# Redesigning a nanobody against thiamine-phosphate pyrophosphorylase

Target, thiamine-phosphate pyrophosphorylase from Alphaproteobacteria (possibly a single domain): MKLDPFYLIVDNADWVERLVPLGIKLIQLRMKNKNIEIINHHIKRAKNICDKFGAQLVINDYWKIAIDEKCDFIHLGQEDLCNADIPAIRKNGIKFGLSTHDEHELDISMSVSPEYIALGPIYPTILKK

Starting nanobody, numbered sequentially along the chain: EVQLQASGGGLVQAGGSLRLSCAASGSSISRYAMAWYRQSPGKERELVAKSILGSLTYADSVKGRFTISNDAAKNTVDLQMNSLKPEDTAVYYCNAVLIPFSGGSRIVPFVWGQGTQVTVSS

Backbone model:
């Protein structure tokens, strides 16, 4: 899979509905500290508009909702990974990216083989070799 | 950006050996974490061996039988497979992930070669 080089991250579906019709092709919905019903509602709205315009929606974390709503791409942090059912995510055709910050996390990322890793911040532990 | 071409698969009897080769082009393998994965029908793709800056790691199921090796001069990463068993039957894939060595956030894709079939008959 090839990712669009312009990758936006927004925290609500209102932004997705505004930006996707303007030509944004890759957008992550990242919602924190919200009621799960609100998050589900925003995911449904975001998926609808992204499907309509052929944009790639990426759901941050909420992989169970992504399965239920038939999303096809998520992003996980390392902490999200310990609660995620990777086999179920893949069985449902969902691809994922994984935040990776150092060599230890790179080992973990290689064990689960995501579509991409997101680097940042960069730590000097790799330099100690 | 790096492109990968895996080769060396085939049919072999149990107890036999095969050597898989992953040829890289477009960038030096020294910049990448290099790995071999395999996938059997109906199973998840699994890590077999990896090489990160000279540090080699193997899946428990292949330790002592498989050896990963880098050749910077040829820009290849090979997997020597000895004492093969029927359960080693799978499509084998080589993989590269750019090793970060400078600051800044960025998206780094996992780069895959085409699979090569290894079949071990009993």
């Amino acid at each position: 899979m090839k990712l669009d080089p312009f990758y936006l991250i927004v925290d609500n579906a209102d932004w997705v509905e505004r930006l996707v019709p303007l030509g944004i092709k890759l957008i992550q919905l990242r919602m924190k500290n919200k009621n799960i019903e609100i998050i589900n509602h925003h995911i449904k709205r975001a998926k609808n508009i992204c499907d309509k315009f052929g944009a790639q929606l990426v759901i941050n974390d909420y992989w169970k909702i992504a399965i239920d709503e038939k999303c096809d791409f998520i992003h996980l942090g390392q902490e999200d990974l310990c609660n995620a059912d990777i086999p179920a995510i893949r069985k449902n055709g969902i691809k994922f990216g994984l935040s990776t910050h150092d060599e230890h996390e790179l080992d973990i990322s290689m064990s689960v083989s995501p579509e991409y890793i997101a680097l940042g911040p960069i730590y000097p532990t790799i330099l100690k070799k | 950006e790096v492109q990968l071409q895996a080769s060396g698969g085939g049919l072999v009897q149990a107890g036999g050996s095969l050597r898989l080769s992953c040829a890289a082009s477009g960038s030096s393998i020294s910049r990448y974490a290099m790995a071999w994965y395999r996938q059997s029908p109906g199973k998840e793709r699994e890590l077999v061996a990896k090489s990160i800056l000279g540090s080699l790691t193997y899946a428990d199921s292949v330790k002592g039988r498989f050896t990963i090796s880098n050749d910077a001069a040829k820009n290849t990463v090979d997997l020597q497979m000895n004492s093969l068993k029927p359960e080693d039957t799978a499509v084998y894939y080589c993989n590269a992930v750019l090793i970060p060595f400078s600051g800044g956030s960025r998206i780094v894709p996992f780069v895959w070669g085409q699979g090569t079939q290894v079949t071990v008959s009993s």

All structures and binding effects here, however plausible, were computed rather than measured.

## V108F

The first design replaced V108 in the binder's CDR3, which lay against target I117 and L119 and shared a backbone hydrogen bond with I117. In a word, the prediction was "better", and this became the baseline. F108 kept the bond and packed against I117 alone, so the larger ring perhaps covered that hydrophobic side chain more fully.

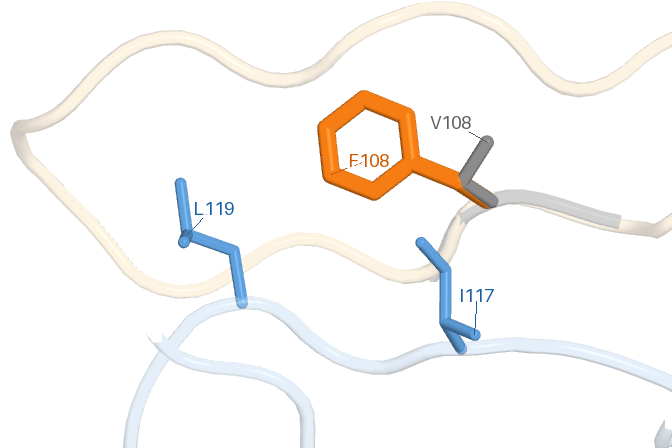
V108F beside target I117 and L119, with the old side chain gray, the new one orange and target residues blue. The close-ups each come from a single predicted structure, whose polar contacts are dashed; the discussion ignores those that don't recur across predictions.

## G103N

Binder G103, also in CDR3, had no lasting contact with the target. Relative to the baseline, predicted binding was essentially unchanged, and the replacement was not kept. Asparagine found no partner either.

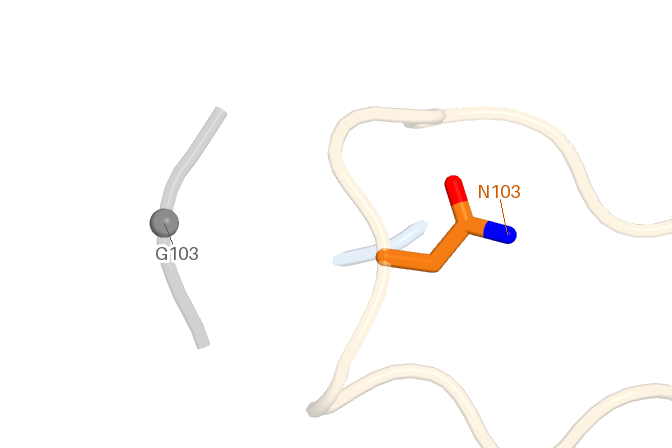
G103N, with the old binder overlaid on the new pose and no target residue near enough to draw.

## F110Y

Binder F110 in CDR3 nestled among target S109, M110, S113, P114, Y116 and I117, with a backbone hydrogen bond to E115. Computationally, the tyrosine design bound far less well than the baseline and was dropped. It had no reliable pose, suggesting that this snug site could not accommodate an added hydroxyl.

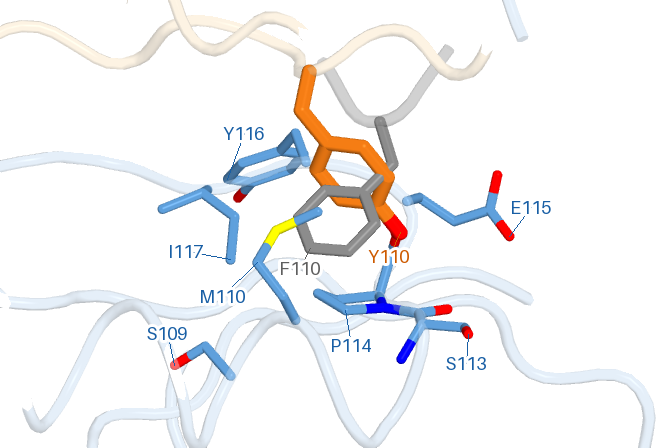
F110Y among target S109, M110, S113, P114 and I117.

## A33S and N95I

Binder A33 in CDR1 rested on target M110, which N95 at the base of CDR3 only grazed. The predicted verdict was "much worse", and the baseline stood.

Both new residues touched M110 much as before. Binder Y37 and K50 gained hydrogen bonds to target S111, and K50 another to the D107 backbone, while binder E44 lost its salt bridge with target R90. These changes did not clearly explain the decline, and neither replacement could be blamed alone.

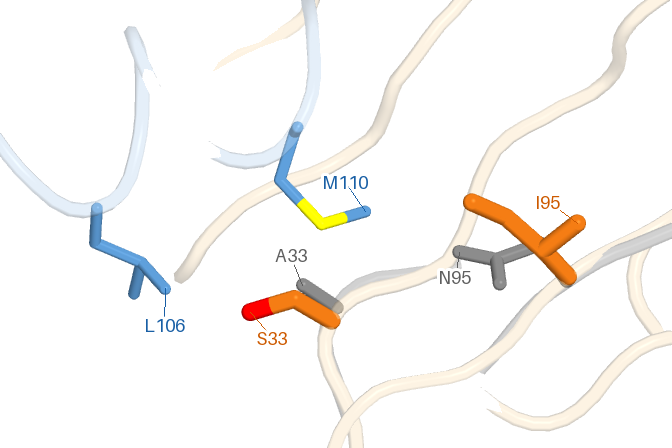
A33S and N95I near target L106 and M110.

## I107F and F110M

In CDR3, binder I107 lay against target Y7, Y116, A118 and I122, while F110 filled the site between target M110 and I117. Predicted binding deteriorated sharply from the baseline, and both replacements were discarded. No dependable pose emerged. A bulky ring at 107, a flexible chain at 110, or both may have spoiled the fit.

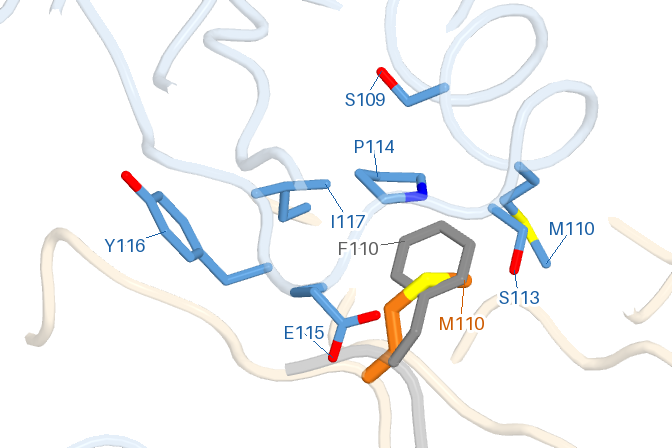
F110M among target M110, S113, P114 and I117.

## R106K

Binder R106 in CDR3 made a backbone-to-backbone hydrogen bond with target L119. The lysine design was computed to bind comparably to the baseline, so arginine stayed. Lysine preserved both that bond and the positive charge. The salt bridge from binder E44 to target R90 disappeared, apparently at little cost.

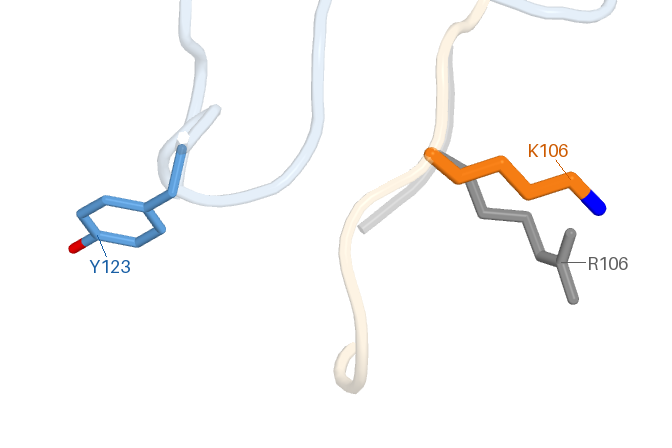
R106K near target Y123.

## F110G

This design removed the binder's F110 ring from its site among target M110, P114, I117 and their neighbors. The prediction came out far worse, leaving the baseline in place. No convincing pose was found. Glycine presumably left the site empty and loosened the backbone that had bonded to target E115.

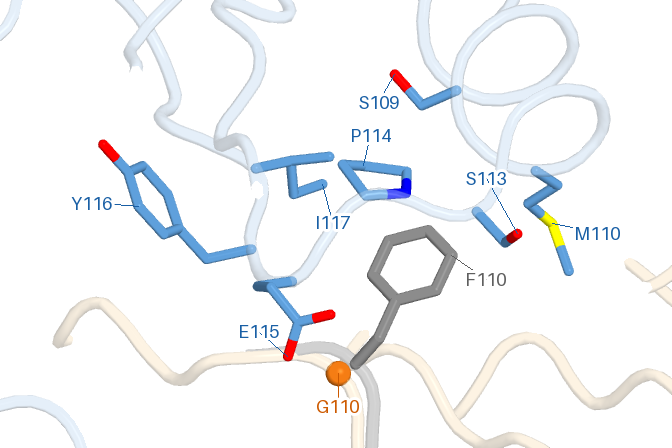
F110G overlaid on the earlier pose, among target M110, S113, P114 and I117.

## R106M

Here methionine replaced binder R106, whose backbone paired with target L119. Against the baseline, modelled binding declined, and the replacement was set aside. The backbone bond survived, and binder I99 gained contact with target L106. Since lysine had been tolerated, a positive or polar tip may have mattered, although no salt bridge accounted for it.

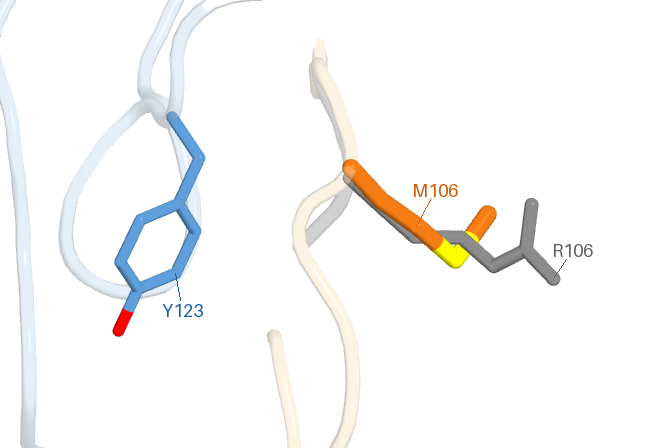
R106M near target Y123.

## S105Y

In the baseline, binder S105 in CDR3 hydrogen-bonded to the backbone of target P121. Computationally, the tyrosine design compared unfavorably and was not retained.

Y105 leaned on target P121 and I122 but lost the bond. Binder R45 gained a hydrogen bond to target S113 while approaching the similarly charged R90. The added packing may not have repaid the lost bond and the repulsion.

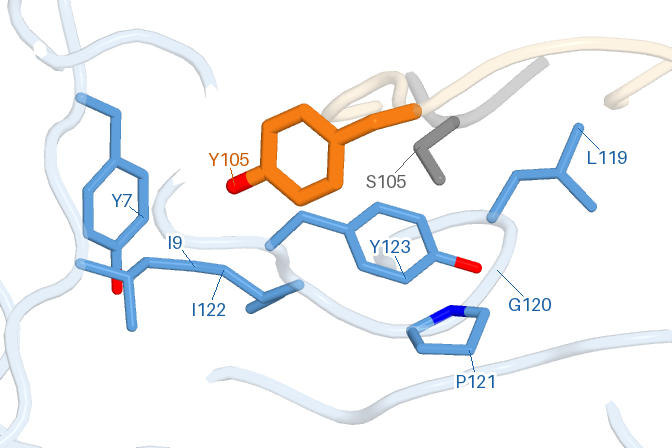
S105Y beside target P121, I122 and neighboring residues.

## A35P

Binder A35, at the end of CDR1, only brushed target M110. Summed up, the prediction was "worse", and alanine remained.

P35 had no persistent target contact. Binder R106 gained a hydrogen bond to the target L119 backbone, and binder E44 lost its salt bridge. Proline lacks a backbone NH and may have disturbed the nanobody's own strand.

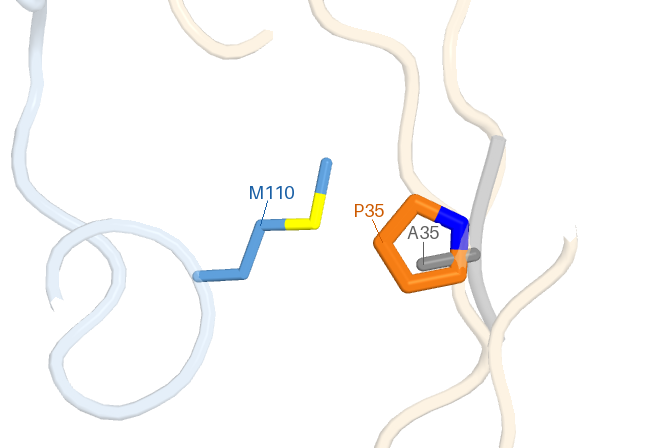
A35P near target M110.

## K50Y and F101H

Binder K50 in CDR2 formed a salt bridge with target D107 and lay against M110, while F101 in CDR3 skimmed target L119. Predicted binding improved over the baseline, and both replacements were carried forward.

Y50 hydrogen-bonded to D107 and packed against both D107 and M110, whereas H101 still only skimmed L119. Target M110 traded contact with binder I52 for V97, and binder R106 added a bond to the L119 backbone. Binder E44 lost its bridge to target R90, and binder R45 moved near that like charge. Tyrosine plausibly suited the helix's mixed polar and hydrophobic face, but its contribution was not isolated.

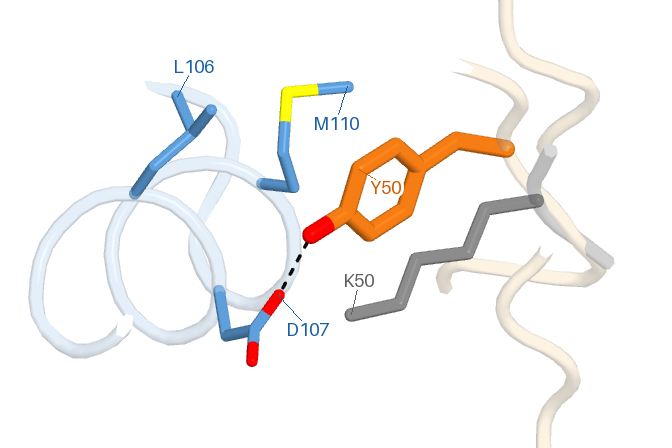
K50Y beside target L106, D107 and M110.

## Y50F and N95F

Binder Y50 now bonded to target D107 and covered M110, which binder N95 touched only lightly. The design with two phenylalanines was computed to bind far more weakly, so the baseline held.

Its pose was unreliable. Removing the hydroxyl eliminated a bonding partner for D107, and a ring at 95 may have crowded the binder. Both designs that made position 95 hydrophobic fared badly, though each contained a second replacement.

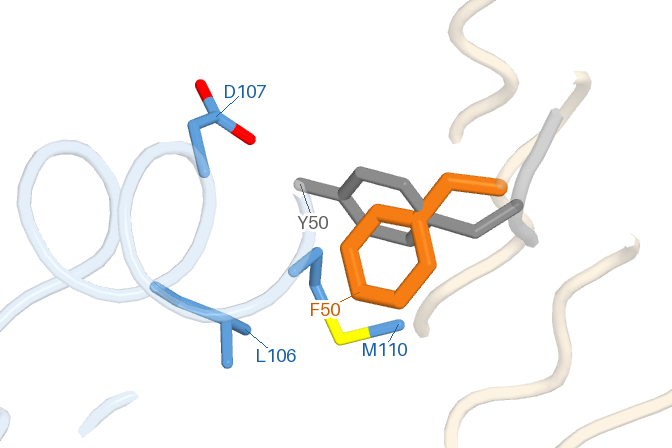
Y50F overlaid on the earlier pose, beside target L106, D107 and M110.

## P100I and H101W

In CDR3, binder P100 sat against target I117, and H101 made slight contact with L119. The short version of the prediction was "far worse", and neither replacement was kept.

The pose shifted. I100 packed against target Y116 and A118 and formed backbone bonds with I117 and L119, while W101 covered L119. However, binder F108 lost its packing on I117, and R106 lost one bond to L119. The new contacts seemingly displaced better ones, perhaps because proline had held the loop's shape.

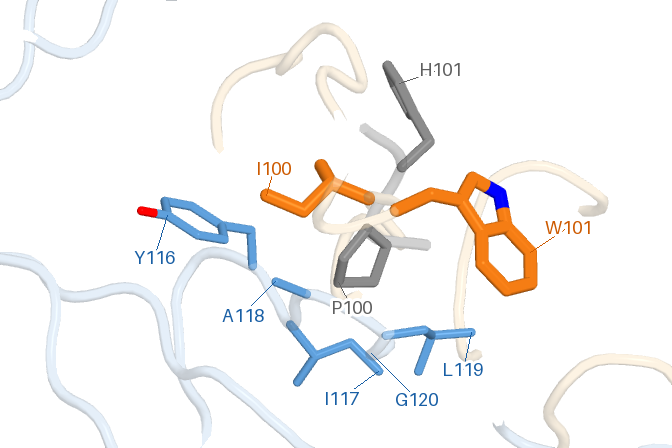
P100I and H101W along target Y116 to G120, with the old binder overlaid on the new pose.

## L53R

Binder L53 in CDR2 had no stable contact with the target. Modelled binding improved, and this design became the new baseline. R53 formed a salt bridge with target E103. Its length and positive charge probably let it reach an acidic helix residue that leucine could not use.

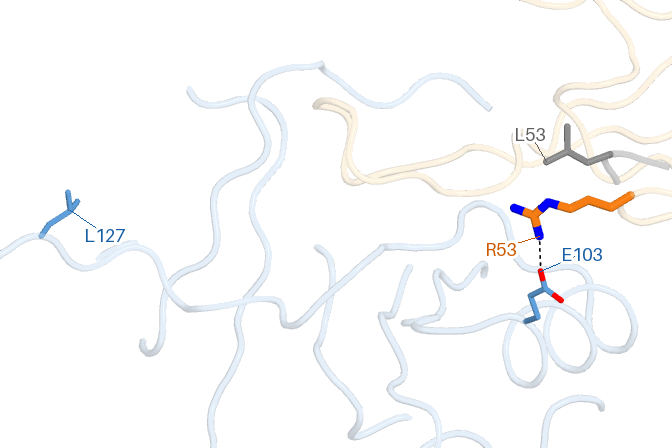
L53R near target E103 and L127.

## P109H

Binder P109 in CDR3 lightly touched target E115 and Y116. Computationally, the histidine design bound less well than the baseline and was dropped. H109 packed against target L3 and Y116, so the added contacts did not explain the decline. Proline's rigidity may have helped position the flanking F108 and F110.

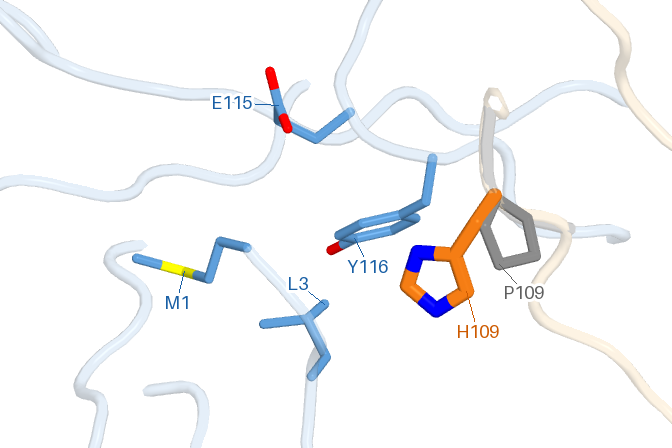
P109H near target L3, E115 and Y116.

## R53G

This replacement removed the side chain of binder R53, the salt-bridge partner of target E103. The predicted result was worse, so arginine was retained.

G53 made no lasting contact. Binder L47 gained packing on target M110, but binder A33, I52 and R106 lost interactions with target M110, L106 and L119, respectively. Together with the leucine result, this pointed to the salt bridge as arginine's likely advantage.

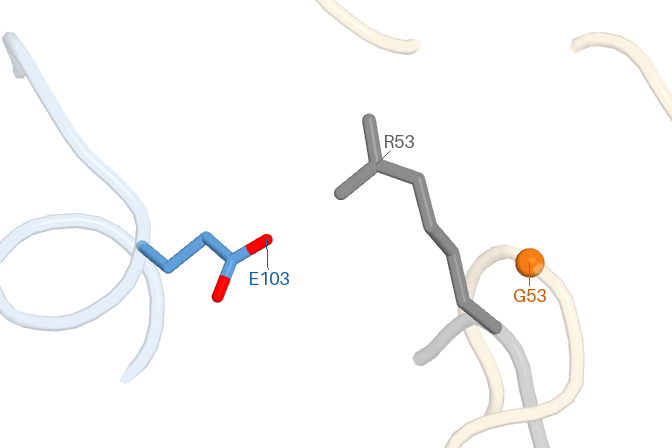
R53G near target E103.

## What this target wants from a binder

The best design carried K50Y, L53R, F101H and F108 from the V108F replacement. It had a confidently modelled interface and was predicted to bind far better than the starting nanobody.

Final sequence: EVQLQASGGGLVQAGGSLRLSCAASGSSISRYAMAWYRQSPGKERELVAYSIRGSLTYADSVKGRFTISNDAAKNTVDLQMNSLKPEDTAVYYCNAVLIPHSGGSRIFPFVWGQGTQVTVSS

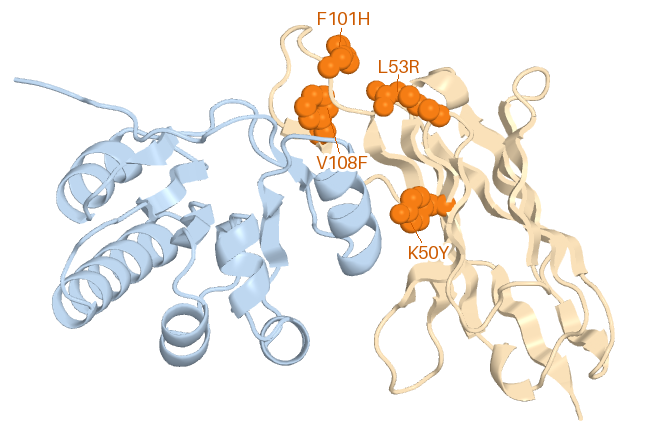
The final complex, with the target pale blue, the binder pale orange and the changed side chains as orange spheres.

The predictions favored a binder that held both the target's helix around M110 and its Y116–A118 strand. Between them, binder position 110 called for phenylalanine, as tyrosine and glycine each left no reliable pose. Along the strand, phenylalanine was preferred to valine at binder 108, with I107 packing alongside and backbone bonds reaching target E115, I117 and L119.

On the helix, the predictions favored hydrophobic cover for target M110 and L106, and arginine at binder 53 opposite E103. Tyrosine at binder 50 appeared to suit D107, though it was only tested alongside another replacement. Binder 106 did best with a positive side chain, while the salt bridge to target R90 seemed dispensable.

The predictions argued against proline at binder 35, tyrosine at 105 and histidine at 109. Less certainly, they discouraged hydrophobic residues at 95 and the loss of P100. Extra contacts did not reliably improve predicted binding, especially when they displaced existing ones.